# Fitting a minibinder to a MarR family regulator

The binder covers a helical surface of a MarR family winged helix-turn-helix transcriptional regulator from Paraburkholderia, where aromatic and small nonpolar side chains lie among charged ones. It is a 65-residue minibinder that meets this surface with its first and second helices.

Target sequence: MTNSTSSARQKAPPHVTGGGAGGNDEFRLNRIPGFLIRRIQQILTAMVFEETDDCEVTPVQVAVMMSVREFPGSDQKRLAEIIAIDQSTIGNVAERLEQRGVLVRKPKPGDRRYKVLELTRAGEKLLDRSEPGVWAAQEKFFACLTNAERVAFFETLQKLVRVNGDHARVAQDLPPVATRVIKRPR

Starting binder: DNPTQLTIQKMFLVPEATTAGQAKGKTPKEIKEDIGEIIKITRAAYKEGKSIEEIEALARAYLAQ

Computed backbone of the complex, before any changes:
């Protein structure tokens, strides 16, 4: 058990903690995958903003427009799930885009409690101008990876979403917490 | 075939557009316009039911101009 001794902590002495290990204790969060995922999302969002700034849109506005075009007939709730934003966020974004004449919200046929989003012709033109920046940002972000690494990364992300997606949906359908037991082999 | 496969193809076609544009001395703005055309081409061909290979050929033919 060496540092293999991972427990090199036993050398704690004093050490020097300043050694390689001690000097970066505040940054150990960078080794936790969940924090890395959030950090990567923040970086990519900033790069998308940079590449679309000349179109006077935000990254979330472009994401909403893309989802409306890709999933015609979907209501606002469904689109929020697709692009992983909350209901208040998509409502605010859709309202601002509607005020700009970029999209319209229409009552859902058969259930007027729900709204279907559609791009106007001006919205299609805005998306045609802004979407290339999204892809340019992604190309820049992934430029440090080989093609094989990109494919593996994308497939891994899809696997994690596919396997764990029920947790978000199941969180709404979960039995009471008191009856939930998690069993893991030890 | 499915949205995941088309997304993967775009991840390779966008770098090709960048490389081709740089070789022709295009500005970053012109390259971004070519990326926009690739997006339109691939989306239209996918809606028409074309195979991934056919979509790639159409995109590459555009870039070869």
């Amino acid at each position: 058990m060496t540092n293999s001794t991972s427990s090199a902590r036993q050398k704690a002495p004093p050490h020097v903690t300043g050694g390689g290990a001690g000097g970066n204790d505040e940054f150990r969060l960078n080794r936790i995958p969940g924090f890395l995922i959030r950090r990567i999302q923040q970086i990519l969002t900033a790069m998308v903003f940079e590449e679309t700034d000349d179109c006077e849109v935000t990254p979330v506005q472009v994401a909403v427009m893309m989802s409306v075009r890709e999933f015609p007939g979907s209501d606002q709730k469904r689109l929020a799930e697709i692009i992983a934003i909350d209901q208040s966020t998509i409502g605010n974004v859709a309202e601002r885009l509607e005020q700009r004449g970029v999209l319209v919200r229409k009552p859902k046929p058969g259930d007027r409690r729900y709204k279907v989003l559609e791009l106007t012709r001006a919205g299609e033109k805005l998306l045609d101008r802004s979407e290339p920046g999204v892809w340019a940002a992604q190309e820049k972000f992934f430029a440090c990876l080989t093609n094989a690494e990109r494919v593996a990364f994308f497939e891994t992300l899809q696997k994690l979403v596919r396997v764990n997606g029920d947790h978000a949906r199941v969180a709404q359908d979960l039995p009471p917490v008191a009856t939930r037991v998690i069993k893991r082999p030890r | 075939d499915n949205p995941t496969q088309l997304t993967i193809q775009k991840m390779f076609l966008v770098p090709e557009a960048t490389t081709a544009g740089q070789a022709k001395g295009k500005t970053p703005k012109e390259i971004k316009e070519d990326i926009g055309e690739i997006i339109k081409i691939t989306r239209a061909a996918y809606k028409e039911g074309k195979s991934i290979e056919e979509i790639e050929a159409l995109a590459r033919a555009y870039l070869a101009q």

All structures and outcomes here come from a model's predictions for each variant, and none has been measured. Each design makes one substitution in the running best, which at first is the starting binder, and is compared with it.

## 1. P15K

What happens when the proline at position 15, in the binder's first helix, becomes lysine?

The modelled interface improves greatly. P15 rests against target E139; K15 keeps that contact and adds a hydrogen bond to target N147, although it comes close to the positive charge of target R150. The binder also shifts, so that its I8 reaches target V151 and its I39 leaves target E131. The hydrogen bond probably contributes, and removing a proline may also ease the helix. P15K is carried forward in the running best.

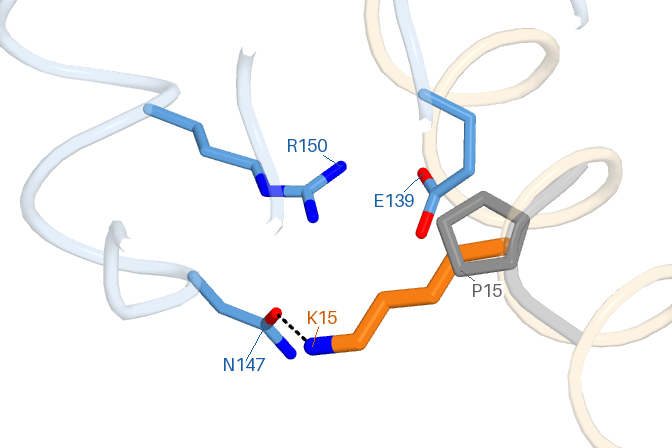
P15K with target E139, N147 and R150, showing the old side chain in gray, the new one in orange and target residues in blue. Each close-up shows one of several predicted models, with close polar atoms joined by dashes; a bond that most other predictions lack is treated as absent in the text.

## 2. K15M

How does methionine, also long and flexible, fare in place of this lysine?

K15M is computed to be strongly unfavorable. M15 still lies against target E139, but the hydrogen bond to target N147 is gone. Removing the positive charge beside target R150 does not compensate, which suggests that lysine's polar tip matters as well as its length.

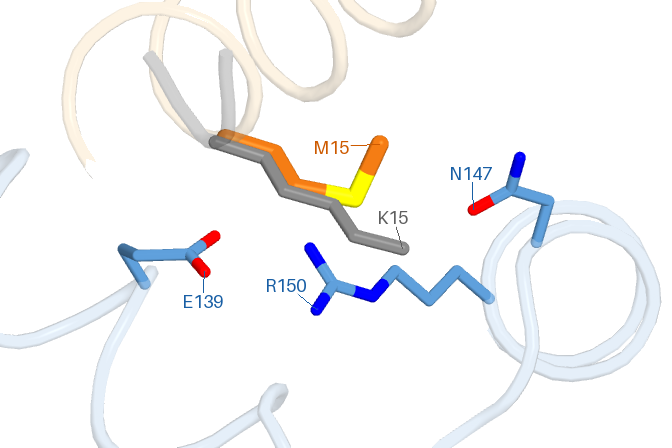
K15M beside target E139, N147 and R150.

## 3. I35K

What does lysine do in place of I35, in the binder's second helix?

The modelled interface deteriorates sharply. I35 sits against target P132 and A136, whereas K35 only grazes P132. The first helix is affected too: binder M11 trades target R150 for W135 and Q138, binder F12 leaves target V151, and binder K15 loses its hydrogen bond. A charged side chain seems poorly suited to this small nonpolar patch.

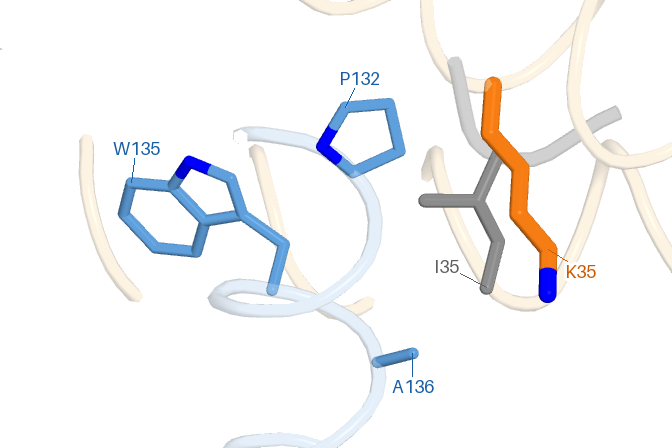
I35K with target P132, W135 and A136.

## 4. V14I

Does it matter if V14, in the binder's first helix, grows by one carbon to isoleucine?

The modelled interface is essentially unchanged. Both side chains lean on target W135, and the extra carbon finds no new partner. Binder I39 regains target E131 without evident benefit, and the running best keeps valine.

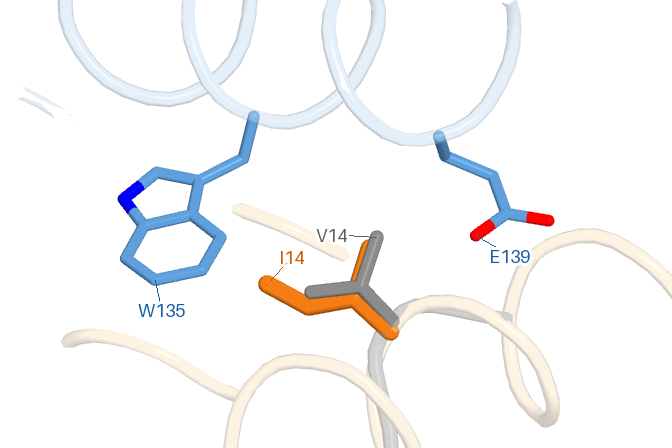
V14I near target W135 and E139.

## 5. I8Y

What follows when I8, in the binder's first helix, becomes tyrosine?

The substitution is computed to be about neutral. I8 touches target V151 and F154; Y8 keeps F154, gives up V151 and forms a hydrogen bond to target Q158. Meanwhile, binder T4 loses its own hydrogen bond to Q158, and binder M11 leaves target R150. Gains and losses plausibly cancel, and isoleucine stays.

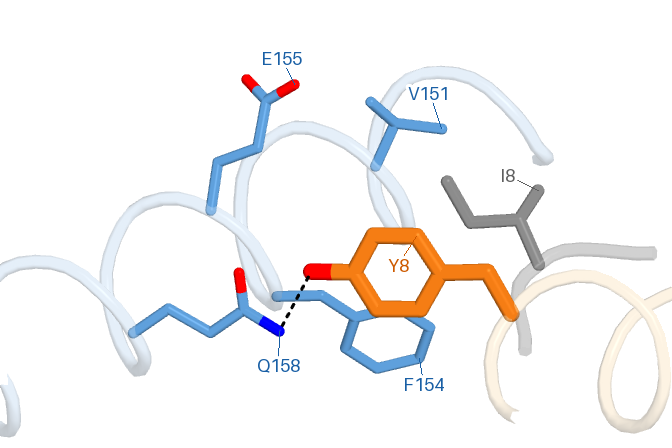
I8Y with target V151, F154, E155 and Q158.

## 6. K40P

How does the design respond to proline in place of K40, in the binder's second helix?

The modelled interface deteriorates. K40 lies against target D128, while P40 makes no lasting contact with the target, and the binder shifts. Proline lacks the backbone NH that a helix uses for hydrogen bonding, so the cause could be a disturbed helix, the lost contact or both.

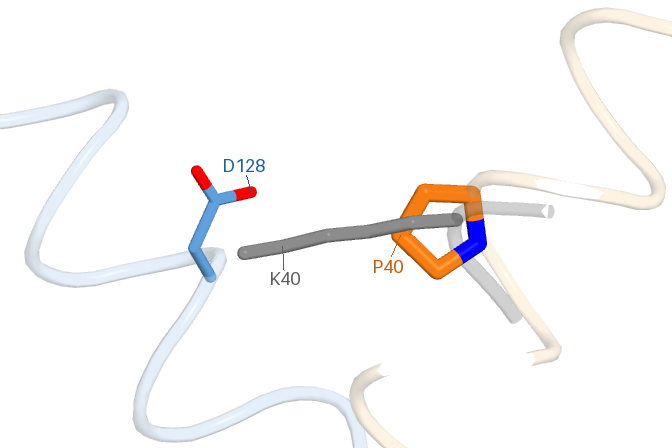
K40P and target D128.

## 7. K32E

What is the effect of reversing the charge at position 32, in the binder's second helix?

K32E is computed to be unfavorable. K32 forms a salt bridge with target E51 and a hydrogen bond to its backbone. E32 keeps the lysine's contact with target A136 but loses both polar links and sets a negative charge beside E51. Attraction has probably given way to repulsion.

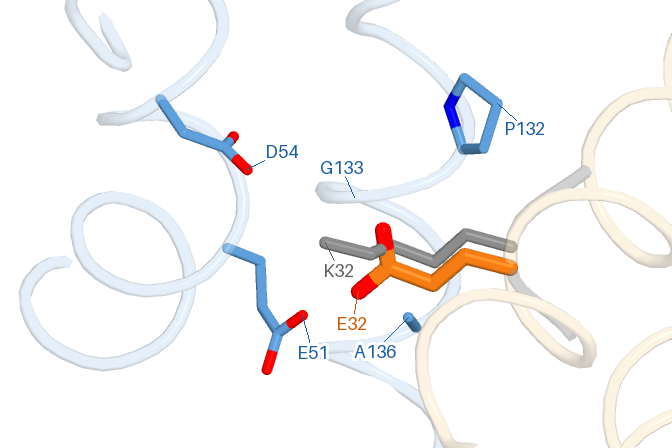
K32E with target E51, D54, P132, G133 and A136.

## 8. V14W

What if the binder's V14 becomes tryptophan, the largest aromatic residue?

The modelled interface deteriorates markedly. W14 contacts target W135 as valine does, but binder K10 loses its contact with that ring, while binder I39 picks up target E131 and P132. Since isoleucine is tolerated here, the likely trouble is the much greater bulk, which may crowd K10 away.

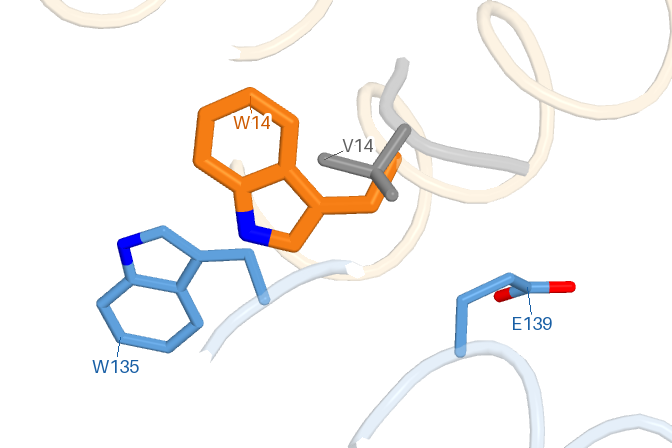
V14W near target W135 and E139.

## 9. I39L

What comes of exchanging I39, in the binder's second helix, for its isomer leucine?

The modelled interface improves. In the running best, I39 touches only target W135, whereas L39 reaches both W135 and target E131. Leucine branches farther from the backbone and generally suits helices better, which may help it fit. The E131 contact alone cannot explain the gain, because isoleucine also makes it in designs that do not improve. The running best is now P15K/I39L.

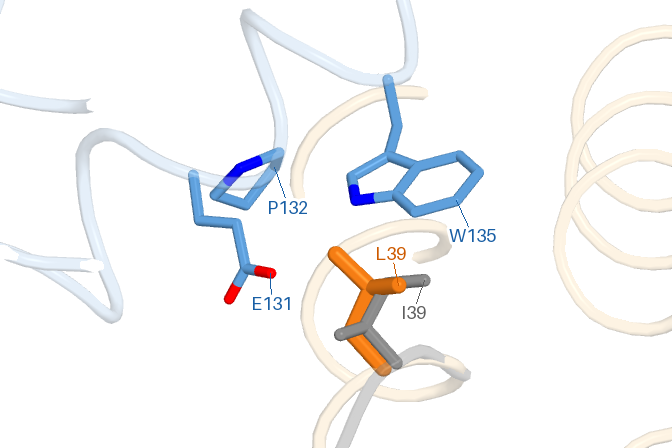
I39L with target E131, P132 and W135.

## 10. K15E

How does a negative charge fare at binder position 15?

The substitution is computed to be unfavorable. Glutamate might be expected to pair with target R150, but no salt bridge appears. E15 keeps the contact with target E139, itself acidic, and loses the hydrogen bond to target N147; binder M11 also leaves R150. As with methionine, the result points to the value of lysine's bond to N147.

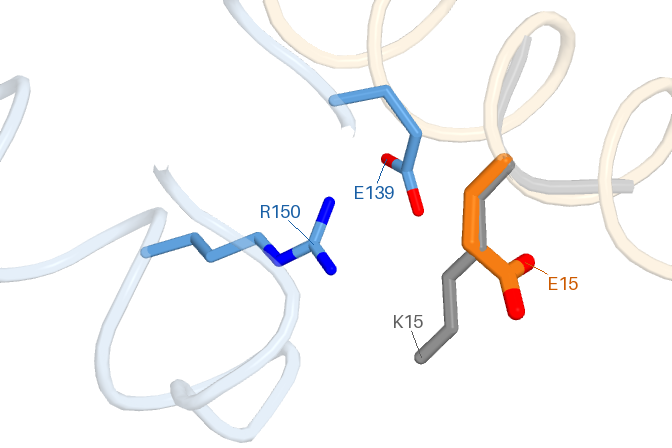
K15E with target E139 and R150, the old binder overlaid on the new pose.

## 11. Q5R

What does arginine do in place of Q5, early in the binder's first helix?

The modelled interface holds about level. Neither side chain makes a persistent contact with the target, so the added charge apparently has no partner. Binder L39 gains a contact with target P132, to little effect, and glutamine is retained.

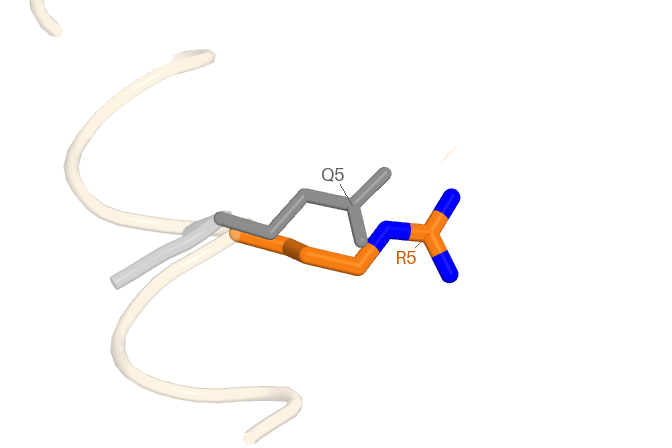
Q5R, with no target residue near enough to be drawn.

## 12. T42V

What happens when T42, in the binder's second helix, becomes valine?

T42V is computed to make little difference. It exchanges a hydroxyl for a methyl group at a position where neither residue steadily engages the target, and the other contacts stay as they are. The running best keeps threonine.

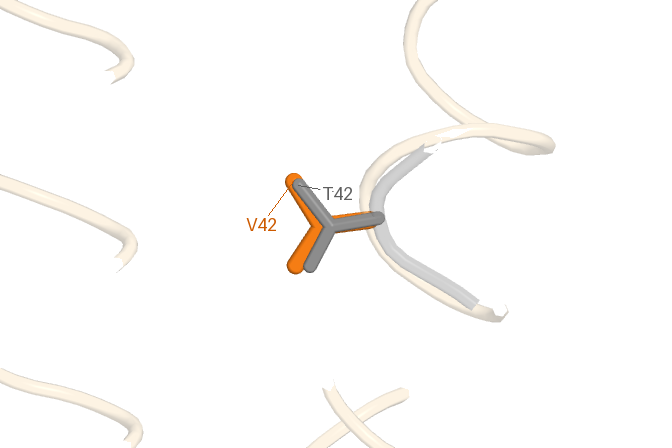
T42V, with no target residue close enough to appear.

## 13. I8G

How does the design fare when glycine replaces the binder's I8?

The modelled interface deteriorates. With no side chain, G8 loses the contacts with target V151 and F154. Binder T4 and T7 also come away from F154, while binder M11 moves onto it from target R150. Given that tyrosine is tolerated, this position seems to need a substantial side chain over F154, though glycine may also loosen the helix.

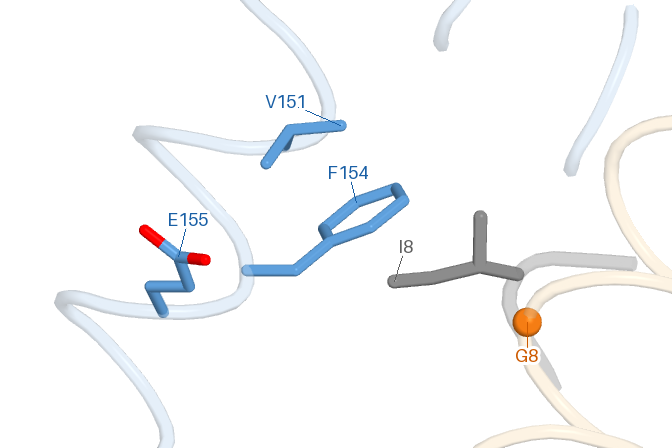
I8G with target V151, F154 and E155.

## 14. I35V

What results from shortening the binder's I35 by one carbon, to valine?

This substitution is computed to be unfavorable. V35 still meets target P132 but no longer reaches target A136, and a new contact between binder L39 and P132 does not make up for it. Lysine also loses A136, so spanning both target residues appears to be what isoleucine contributes.

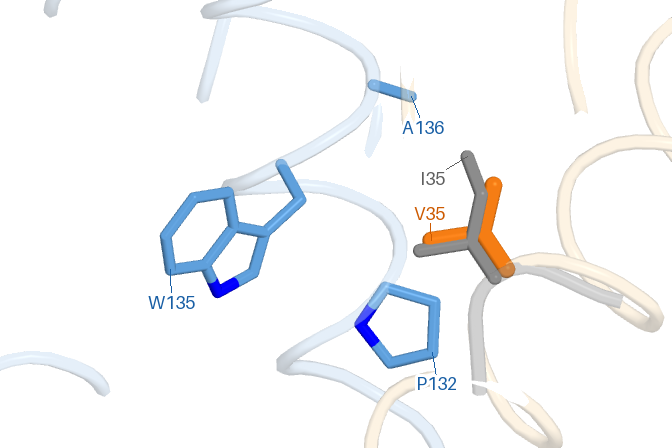
I35V beside target P132, W135 and A136.

## 15. K10R

Does arginine behave differently from lysine at position 10, in the binder's first helix?

The modelled interface stays much the same. Both residues lie against target W135, and both offer a long, positively charged side chain of the kind that often suits an aromatic ring. That likeness may explain the tie, and lysine remains.

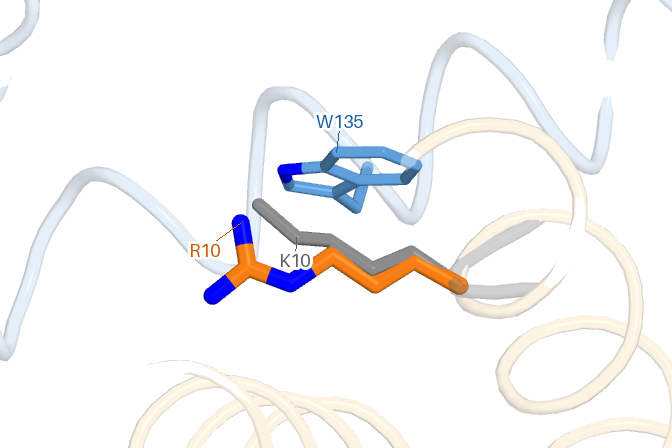
K10R and target W135.

## 16. K32N

What happens when the binder's K32 becomes asparagine, which is polar but uncharged?

The modelled interface deteriorates. N32 only brushes target E51, P132, G133 and A136, and both the salt bridge and the backbone hydrogen bond to E51 disappear. A new salt bridge between binder K40 and target D128 does not offset this. Together with K32E, the result suggests that losing the links to E51 is costly even without charge repulsion.

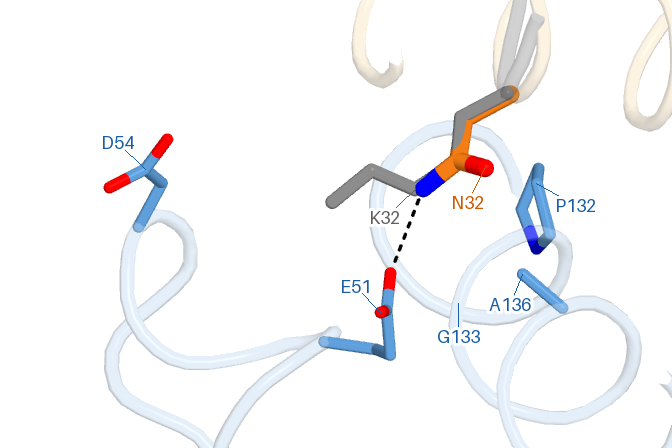
K32N with target E51, D54, P132, G133 and A136.

## The final design

The best design overall is P15K/I39L. Its modelled interface is greatly improved over that of the starting binder and is predicted with confidence.

Final binder: DNPTQLTIQKMFLVKEATTAGQAKGKTPKEIKEDIGEILKITRAAYKEGKSIEEIEALARAYLAQ

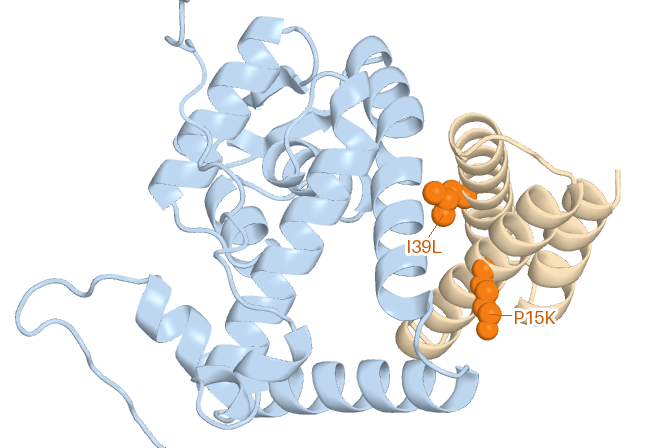
The whole final complex, with the target in pale blue, the binder in pale orange and the side chains changed by P15K/I39L as orange spheres.

## What this target wants from a binder

The predictions favor well-fitted nonpolar side chains on two parts of the target. Around target W135, the binder does best with leucine at 39, isoleucine at 35 to span target P132 and A136, valine or isoleucine at 14, and lysine or arginine at 10. Over target F154, binder position 8 needs a sizeable side chain, with isoleucine and tyrosine computed to serve about equally.

They also favor two binder lysines as polar anchors: K15, hydrogen-bonded to target N147, and K32, paired with target E51. Binder T4, T7, M11, F12, T18 and R43 add further contacts, but their preferences are untested. The substitutions at binder positions 5 and 42, which lack steady contact with the target, change little.

The predictions argue against replacing either anchoring lysine, shortening or charging position 35, and placing tryptophan at 14, glycine at 8 or proline at 40.